# Redesigning a nanobody against a bacterial anti-sigma factor antagonist

The nanobody covered a mostly helical surface of its target, a bacterial anti-sigma factor antagonist. One helix presented serines and hydrophobic side chains, followed by a glutamate and a glutamine. Beside it, a second helix ran into a loop, adding more nonpolar surface and an arginine.

Target: MEHETREVGPVSVVSLRGEVDLEHSPVARDVLLRCVRAGRHLAVDLSGVSYIDSSGIASLVEAFQESRKRGTRFSLAAVSPTAMRVFELARLDRVFTIHDRLEDALADGA

Starting nanobody: QVQLQESGGGLVQAGGSLRLSCAASGNLSSSDVLGWYRQAPGKEREFVAAIILDWFKNYADSVKGRFTISRDNAKNTVYLQMNSLKPEDTAVYYCASIVRDYWGQGTQVTVSS

A model of the two together, with the target as the first chain:
């Protein structure tokens, strides 16, 4: 799994690429939490994510909860149909703010 | 491989309570997405509740405020506490490891008016 962080105004954009699974989710978790703990709004670009399992979902949930605690925005962008089905099974599609495209997340302020 | 076995179903009067248990055999990760679904006769199976890690809980609107999902990692068990039961809650309740697509056999809950 590869990752990249960039700043767009008050929003940190974290782009993930590859598989977010048991092996890679600790890195994803640390990157996401670092942004949220810095007090920044977070948009997670999932366009390069080919696979996500329960450990990857747990990492997103931890970052989401930390963002809620701090009063910052958290959103996902460009979620694949395969990953969206995983979110839907746990009804997380009604919990996360999910944009079809990253640019929509940035226009919305996260 | 994980096997799931529900227990605690039965017949209860409207307004009553039941506690469902789901014992897992095998290893569950603390990050597993665990949940409960239910299916009434002639209806599609519907989402009831999910728990992630041991603290993030998500509920269907129809049960929010009445049902509580919880988990005991030491006992490898997931619970569904069902309060203020209604006849509409009558269904077979299934425990699941949602992302891994493992399902229990189901336990019948019948709520009489």
């Amino acid at each position: 799994m590869e990752h990249e962080t960039r700043e767009v105004g008050p929003v940190s954009v974290v782009s993930l690429r590859g598989e977010v699974d048991l092996e890679h989710s600790p890195v994803a978790r640390d990157v996401l939490l670092r942004c949220v703990r810095a007090g920044r709004h977070l948009a997670v670009d999932l366009s390069g994510v080919s696979y996500i399992d329960s450990s990857g979902i747990a990492s997103l949930v931890e970052a989401f909860q930390e963002s809620r605690k701090r009063g910052t925005r958290f959103s996902l962008a460009a979620v694949s149909p395969t990953a969206m089905r995983v979110f839907e099974l746990a009804r997380l599609d009604r919990v996360f703010t999910i944009h079809d495209r990253l640019e929509d997340a940035l226009a919305d302020g996260a | 491989q994980v096997q799931l076995q529900e227990s605690g179903g039965g017949l209860v009067q409207a307004g009553g309570s039941l506690r469902l248990s789901c014992a897992a055999s095998g290893n569950l990760s603390s990050s597993d997405v665990l949940g409960w679904y239910r299916q009434a006769p002639g209806k599609e199976r519907e989402f009831v509740a999910a728990i992630i890690l041991d603290w993030f809980k998500n509920y269907a609107d129809s049960v929010k405020g009445r049902f509580t999902i919880s988990r005991d990692n030491a006992k490898n068990t997931v619970y569904l506490q069902m309060n203020s039961l209604k006849p509409e809650d009558t269904a077979v309740y299934y425990c699941a490891s949602i992302v891994r697509d493992y399902w229990g056999q189901g336990t019948q809950v019948t709520v009489s008016s």

All structures and effects on binding came from a prediction model, and nothing was measured. Residues are numbered sequentially along each chain, without an antibody numbering scheme. Each round changed the nanobody and compared it with the reference, the best design up to then.

## Round 1: Val33Lys/Ile98Gln

Val33 in CDR1 grazed target Ser54, Ile57 and Ala90, while Ile98 in CDR3 rested on target Leu89. The variant ranked far lower. No reliable pose emerged, but putting a charge and an amide against largely nonpolar surface was a plausible cause.

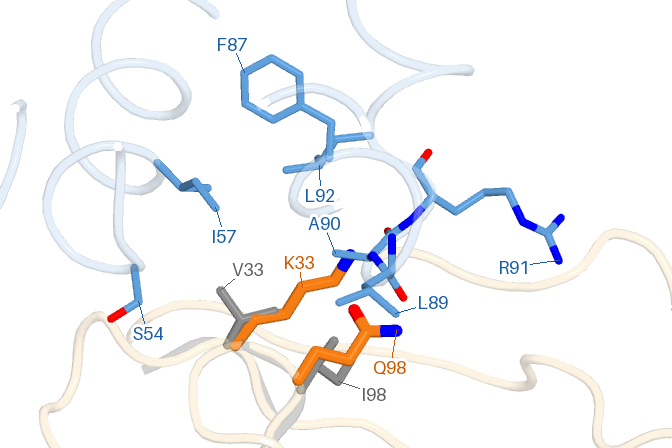
Val33Lys/Ile98Gln laid onto the earlier pose near target Ser54, Ile57, Leu89 and Ala90, with old side chains gray, new ones orange and target residues blue. In every panel, a dashed line is a polar contact in that particular model; the text counts only contacts that most of the models share.

## Round 2: Asp32Glu/Val99Ile

Asp32 in CDR1 lay at the edge of target Ser54, and Val99 in CDR3 packed against Ser54 and Val86. Predicted affinity increased, and both changes entered the reference. Glu32 still only brushed Ser54, whereas Ile99 met target Val86 and Leu89, and nanobody Val33 settled against Ser54. The extra aliphatic reach of isoleucine probably helped, although neither change was tried alone.

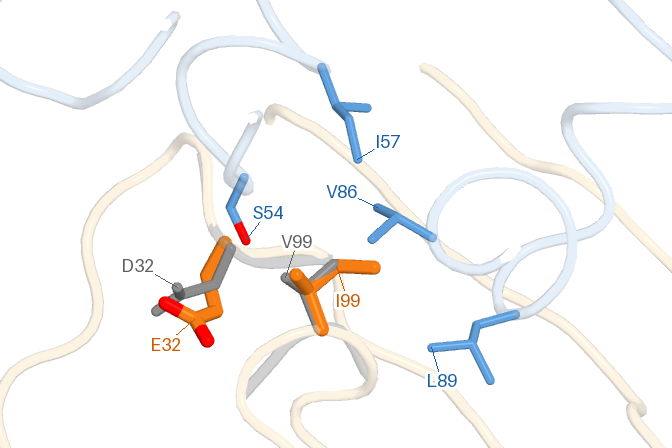
Asp32Glu/Val99Ile beside target Ser54, Val86 and Leu89.

## Round 3: Phe56Leu/Ile98Val

Phe56 in CDR2 spanned target Val61, Phe64 and Leu92, and Ile98 touched target Leu89. The pair was computed to be unfavorable. Val98 kept Leu89, but Leu56 reached only Val61, suggesting that leucine was too small for this hydrophobic patch. Nanobody Tyr37 also lost its hydrogen bond to the Leu89 backbone.

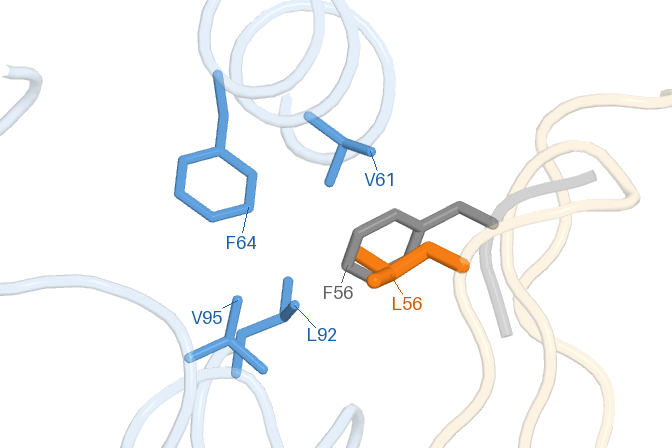
Phe56Leu among target Val61, Phe64, Leu92 and Val95.

## Round 4: Ala50Leu/Ile98Val

Ala50 in CDR2 scarcely reached target Ala90, and Ile98 again started on target Leu89. This design outperformed the reference in silico and replaced it. Leu50 packed on target Ala90 and Arg91, and Val98 retained Leu89. Nanobody Val33 shifted to Ala90 and Ile52 gained target Val61, although the Tyr37 hydrogen bond disappeared again. Since Ile98Val also appeared in round 3, the likelier source of the gain was leucine filling space that alanine had left empty.

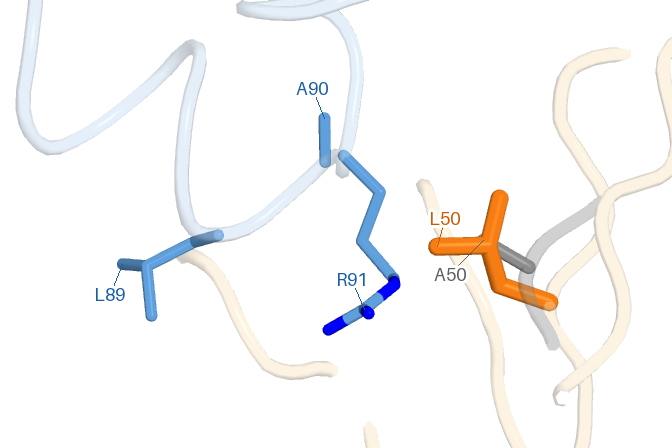
Ala50Leu next to target Leu89, Ala90 and Arg91.

## Round 5: Leu50Phe/Phe56Trp

Leu50 sat on target Ala90 and Arg91, and Phe56 now lay on target Val61, Leu92 and Val95. Enlarging both gave a much poorer predicted binder. The model could not place it confidently, so crowding by either ring remained a conjecture.

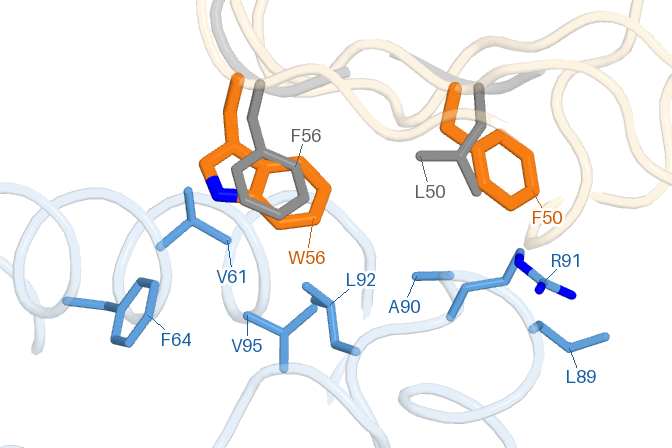
Leu50Phe/Phe56Trp with target Val61, Ala90, Arg91, Leu92 and Val95.

## Round 6: Leu53Tyr/Ile99Met

Leu53 in CDR2 contacted target Ala58 and Glu62, while Ile99 in this reference touched target Ser54 and Val86. Predicted affinity decreased sharply. Tyr53 added a hydrogen bond to Glu62 and Met99 extended to target Asp53, but nanobody Ile52 came off target Val61 and Leu92. The longer side chains may have won peripheral contacts at the expense of central packing.

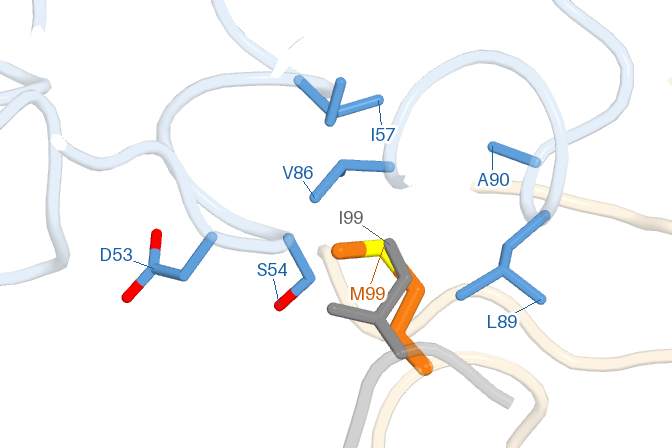
Ile99Met near target Asp53, Ser54 and Val86.

## Round 7: Phe56Leu/Ile99Met

Phe56 covered target Val61, Leu92 and Val95, and Ile99 adjoined target Ser54 and Val86. The combination ranked lower. Met99 reproduced the isoleucine's contacts, while Leu56 once more held only Val61. A new hydrogen bond from nanobody Trp55 to target Gln65 apparently could not make up for the missing ring.

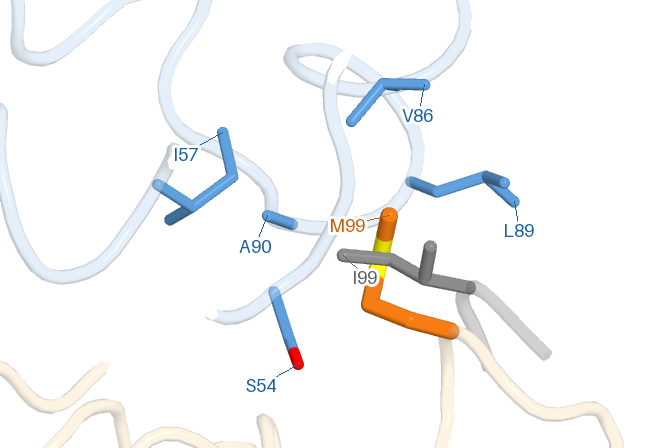
Ile99Met beside target Ser54 and Val86.

## Round 8: Val33His/Trp55His

Val33 leaned on target Ala90, and Trp55 in CDR2 lay across target Val61 and Gln65. The two histidines were computed to be strongly unfavorable. His33 merely skimmed target Ser54, and His55 hydrogen-bonded to Gln65 but left Val61. Trading nonpolar packing for polar rings was the likely cost.

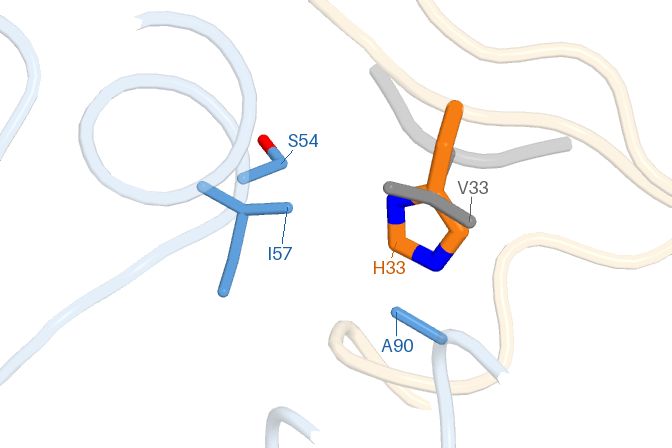
Val33His near target Ser54, Ile57 and Ala90.

## Round 9: Leu53Gln/Asn58Phe

Leu53 packed on target Ala58 and Glu62, while the nanobody's Asn58 in CDR2 lightly touched target Arg91 and Val95. The variant underperformed badly in silico. With no dependable pose, the contacts could not distinguish lost hydrophobicity at position 53 from excess bulk at 58.

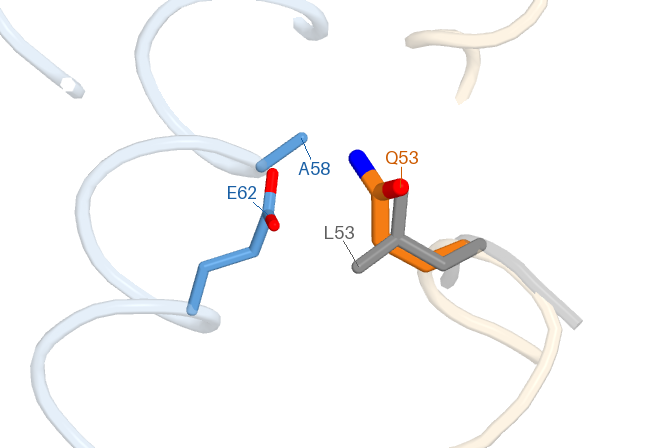
Leu53Gln laid onto the earlier pose by target Ala58 and Glu62.

## Round 10: Ser31Asp/Val33Ile

Ser31 in CDR1 touched target Ser55, and Val33 touched target Ala90. Predicted affinity stayed about level, so the reference was kept. Asp31 hydrogen-bonded to Ser55 and, through backbone, to target Ser54. Ile33 moved onto Ser54 and target Ile57, while nanobody Ile99 lost Ser54. Gains and losses may simply have balanced.

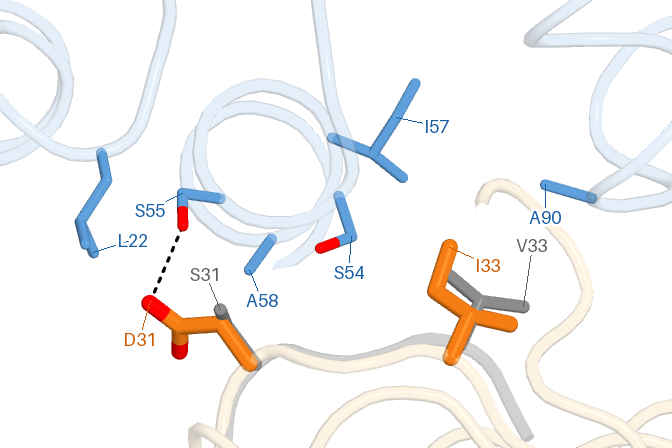
Ser31Asp/Val33Ile with target Ser54, Ser55, Ile57 and Ala58.

## Round 11: Val98Pro/Ile99Tyr

In CDR3, Val98 met target Leu89, and Ile99 met target Ser54 and Val86. The result was a poorer predicted binder. Tyr99 spread onto target Ile57 and Leu89 and hydrogen-bonded to the Val86 backbone, but Pro98 made no lasting contact. Nanobody Val33 and Ile52 lost Ala90 and Val61 on the target, so the ring or the proline may have disturbed the fit nearby.

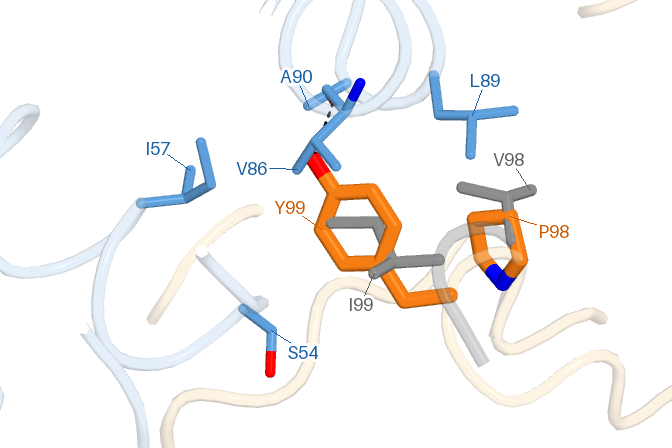
Val98Pro/Ile99Tyr beside target Ser54, Ile57, Val86 and Leu89.

## Round 12: Leu50Met/Phe56Leu

Leu50 lay against target Ala90 and Arg91, and Phe56 against target Val61, Leu92 and Val95. Predicted affinity decreased. Met50 preserved both partners, whereas Leu56 again withdrew to Val61. Every design carrying Phe56Leu had now ranked lower, which pointed to the lost aromatic coverage.

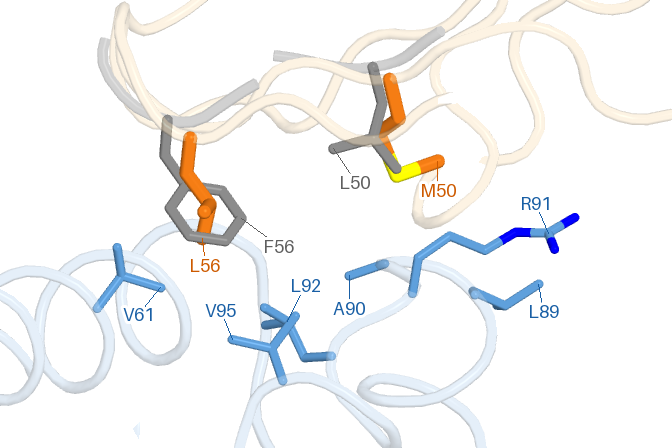
Leu50Met/Phe56Leu with target Val61, Ala90, Arg91, Leu92 and Val95.

## Round 13: Ser31Thr/Leu50Phe

Ser31 bordered target Ser55, and Leu50 bordered target Ala90 and Arg91. This pair ranked far below the reference. Thr31 added target Ala58 and Phe50 kept the leucine's partners, while nanobody Ile52 lost target Val61. The contacts hardly explained so large a drop, though round 5 had also cast suspicion on Phe50.

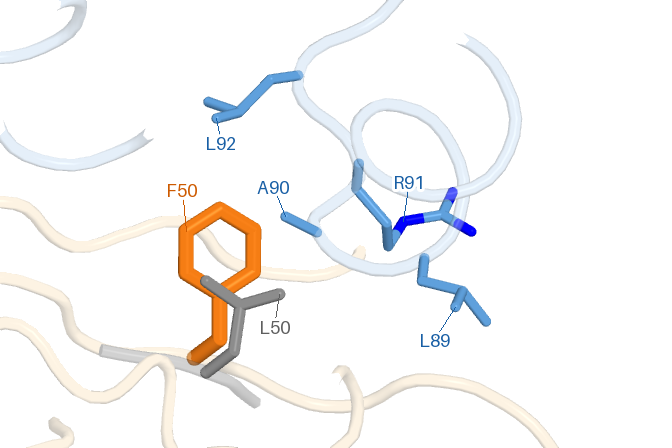
Leu50Phe near target Ala90, Arg91 and Leu92.

## Round 14: Trp55Tyr/Ile99Phe

Trp55 bridged target Val61 and Gln65, while Ile99 sat by target Ser54 and Val86. In silico, the variant underperformed. Phe99 additionally reached target Leu89 and Ala90, but nanobody Val33 lost Ala90, and Tyr55 kept only Gln65. Like histidine, tyrosine seemed unable to match the reach of tryptophan toward Val61.

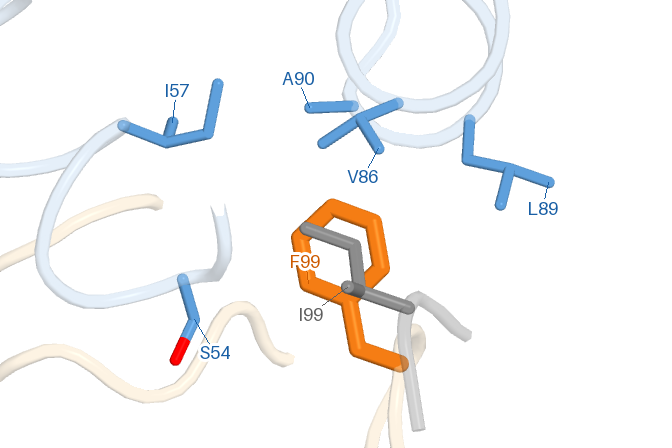
Ile99Phe among target Ser54, Val86, Leu89 and Ala90.

## Round 15: Ser31His/Glu32Asp

Ser31 contacted target Ser55, and Glu32 in this reference hydrogen-bonded to target Ser54. The ranking was essentially unchanged, and neither change was kept. His31 packed on Ser55 and target Ala58, while the shorter Asp32 lost the hydrogen bond. Either the effects cancelled or both were small.

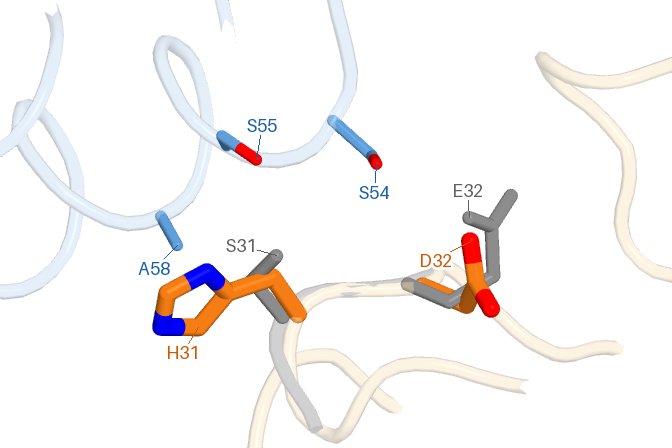
Ser31His/Glu32Asp beside target Ser54, Ser55 and Ala58.

## Round 16: Ser31Leu/Val33Ile

Ser31 started on target Ser55, and Val33 on target Ala90. The pair was computed to be neutral and was not retained. Leu31 kept Ser55 and gained a backbone hydrogen bond to target Ser54, while Ile33 packed on Ser54 and target Ile57. Nanobody Ile99 slid over to target Leu89. Position 31 appeared tolerant, having accepted acidic, aromatic and aliphatic side chains.

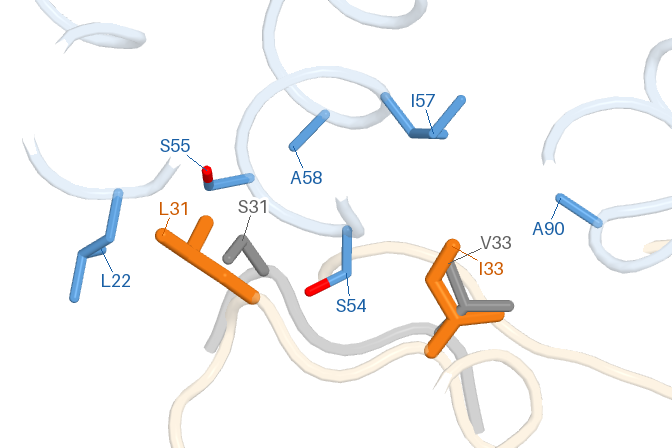
Ser31Leu/Val33Ile with target Ser54, Ser55, Ile57 and Ala90.

## Round 17: Ser31Ala/Val33Phe

The partners of Ser31 and Val33 were still target Ser55 and Ala90, respectively. Predicted affinity decreased steeply. Ala31 had no stable partner, while Phe33 touched target Ser54, Ile57 and Ala90. Given the tolerance at 31, the ring was the likelier cause, perhaps too bulky for a site that accepted isoleucine.

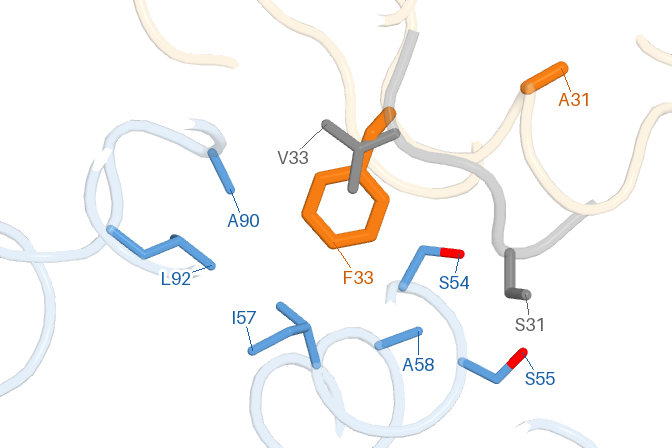
Ser31Ala/Val33Phe near target Ser54, Ser55, Ile57 and Ala90.

## Round 18: Leu50Tyr/Val98Phe

Leu50 packed on target Ala90 and Arg91, and Val98 on target Leu89. The design ranked much lower. Tyr50 hydrogen-bonded to the Ala90 backbone but left Arg91, and Phe98 only grazed Leu89 and Arg91. Nanobody Ile52 lost target Val61 and Leu92, consistent with the rings propping the surfaces apart.

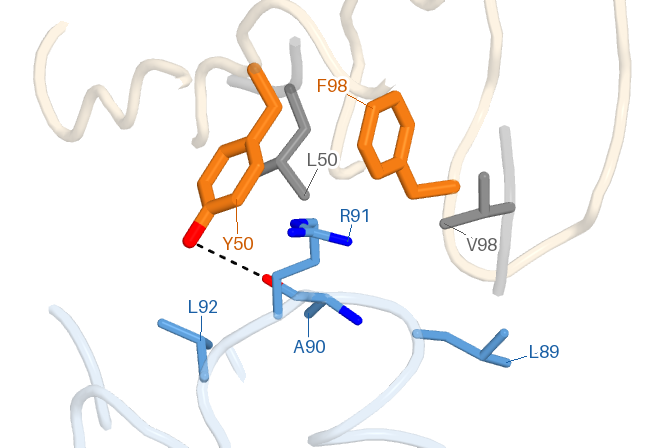
Leu50Tyr/Val98Phe beside target Leu89, Ala90, Arg91 and Leu92.

## Round 19: Glu32Tyr/Lys57Pro

Glu32 hydrogen-bonded to target Ser54, whereas Lys57 in CDR2 had no consistent target contact. The variant was a better predicted binder and became the reference. Tyr32 packed on target Ser54, Ser55 and Ala58, with a backbone hydrogen bond to Ser54. Nanobody Ile52 gained target Ile57, although Phe56 lost target Leu92. The ring probably suited this stretch of small side chains. Pro57 stayed off the target but may have stiffened CDR2, so the credit could not be divided.

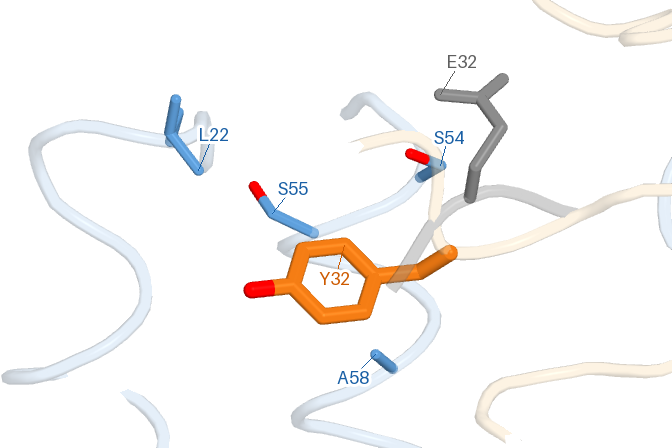
Glu32Tyr next to target Ser54, Ser55 and Ala58.

## The best design

The round 19 design was the best overall, ranking far higher than the start with a confidently predicted interface. It carried Asp32Tyr/Ala50Leu/Lys57Pro/Ile98Val/Val99Ile.

Final nanobody: QVQLQESGGGLVQAGGSLRLSCAASGNLSSSYVLGWYRQAPGKEREFVALIILDWFPNYADSVKGRFTISRDNAKNTVYLQMNSLKPEDTAVYYCASVIRDYWGQGTQVTVSS

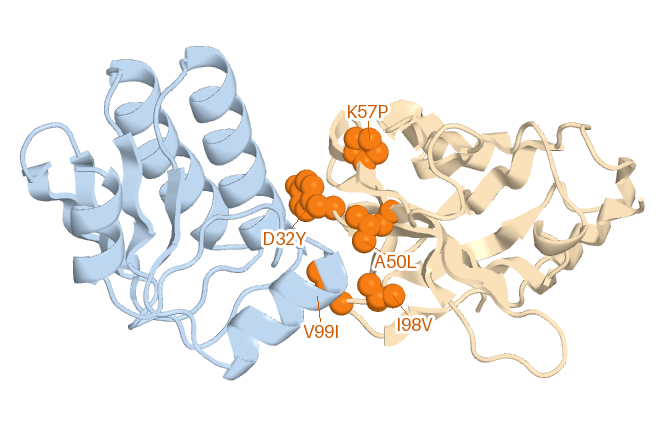
The final complex, with the target pale blue, the nanobody pale orange and side chains that differ from the start as orange spheres.

## What the predictions favored

The predictions favored close hydrophobic packing, with side-chain size matched to each site. Aromatic nanobody residues did best along the target's first helix: Tyr32 over Ser54, Ser55 and Ala58, Trp55 over Val61, Glu62 and Gln65, and Phe56 against Val61 and Phe64. Between them, nanobody Ile52 covered target Ile57, Val61 and Leu92, and Leu53 covered target Ala58 and Glu62.

Elsewhere, branched aliphatic residues were preferred: Leu50 on target Ala90 and Arg91, Val98 on target Leu89, Ile99 on target Ser54 and Val86, and valine or isoleucine at 33 near Ser54. Nanobody position 31 was permissive.

Since changes came in pairs, the cautions were inferences. The predictions argued against rings at nanobody positions 33, 50, 98 and 99, smaller residues at 55 and 56, and polar replacements at 33, 53 and 98. Added hydrogen bonds repeatedly failed to offset lost hydrophobic packing in the model.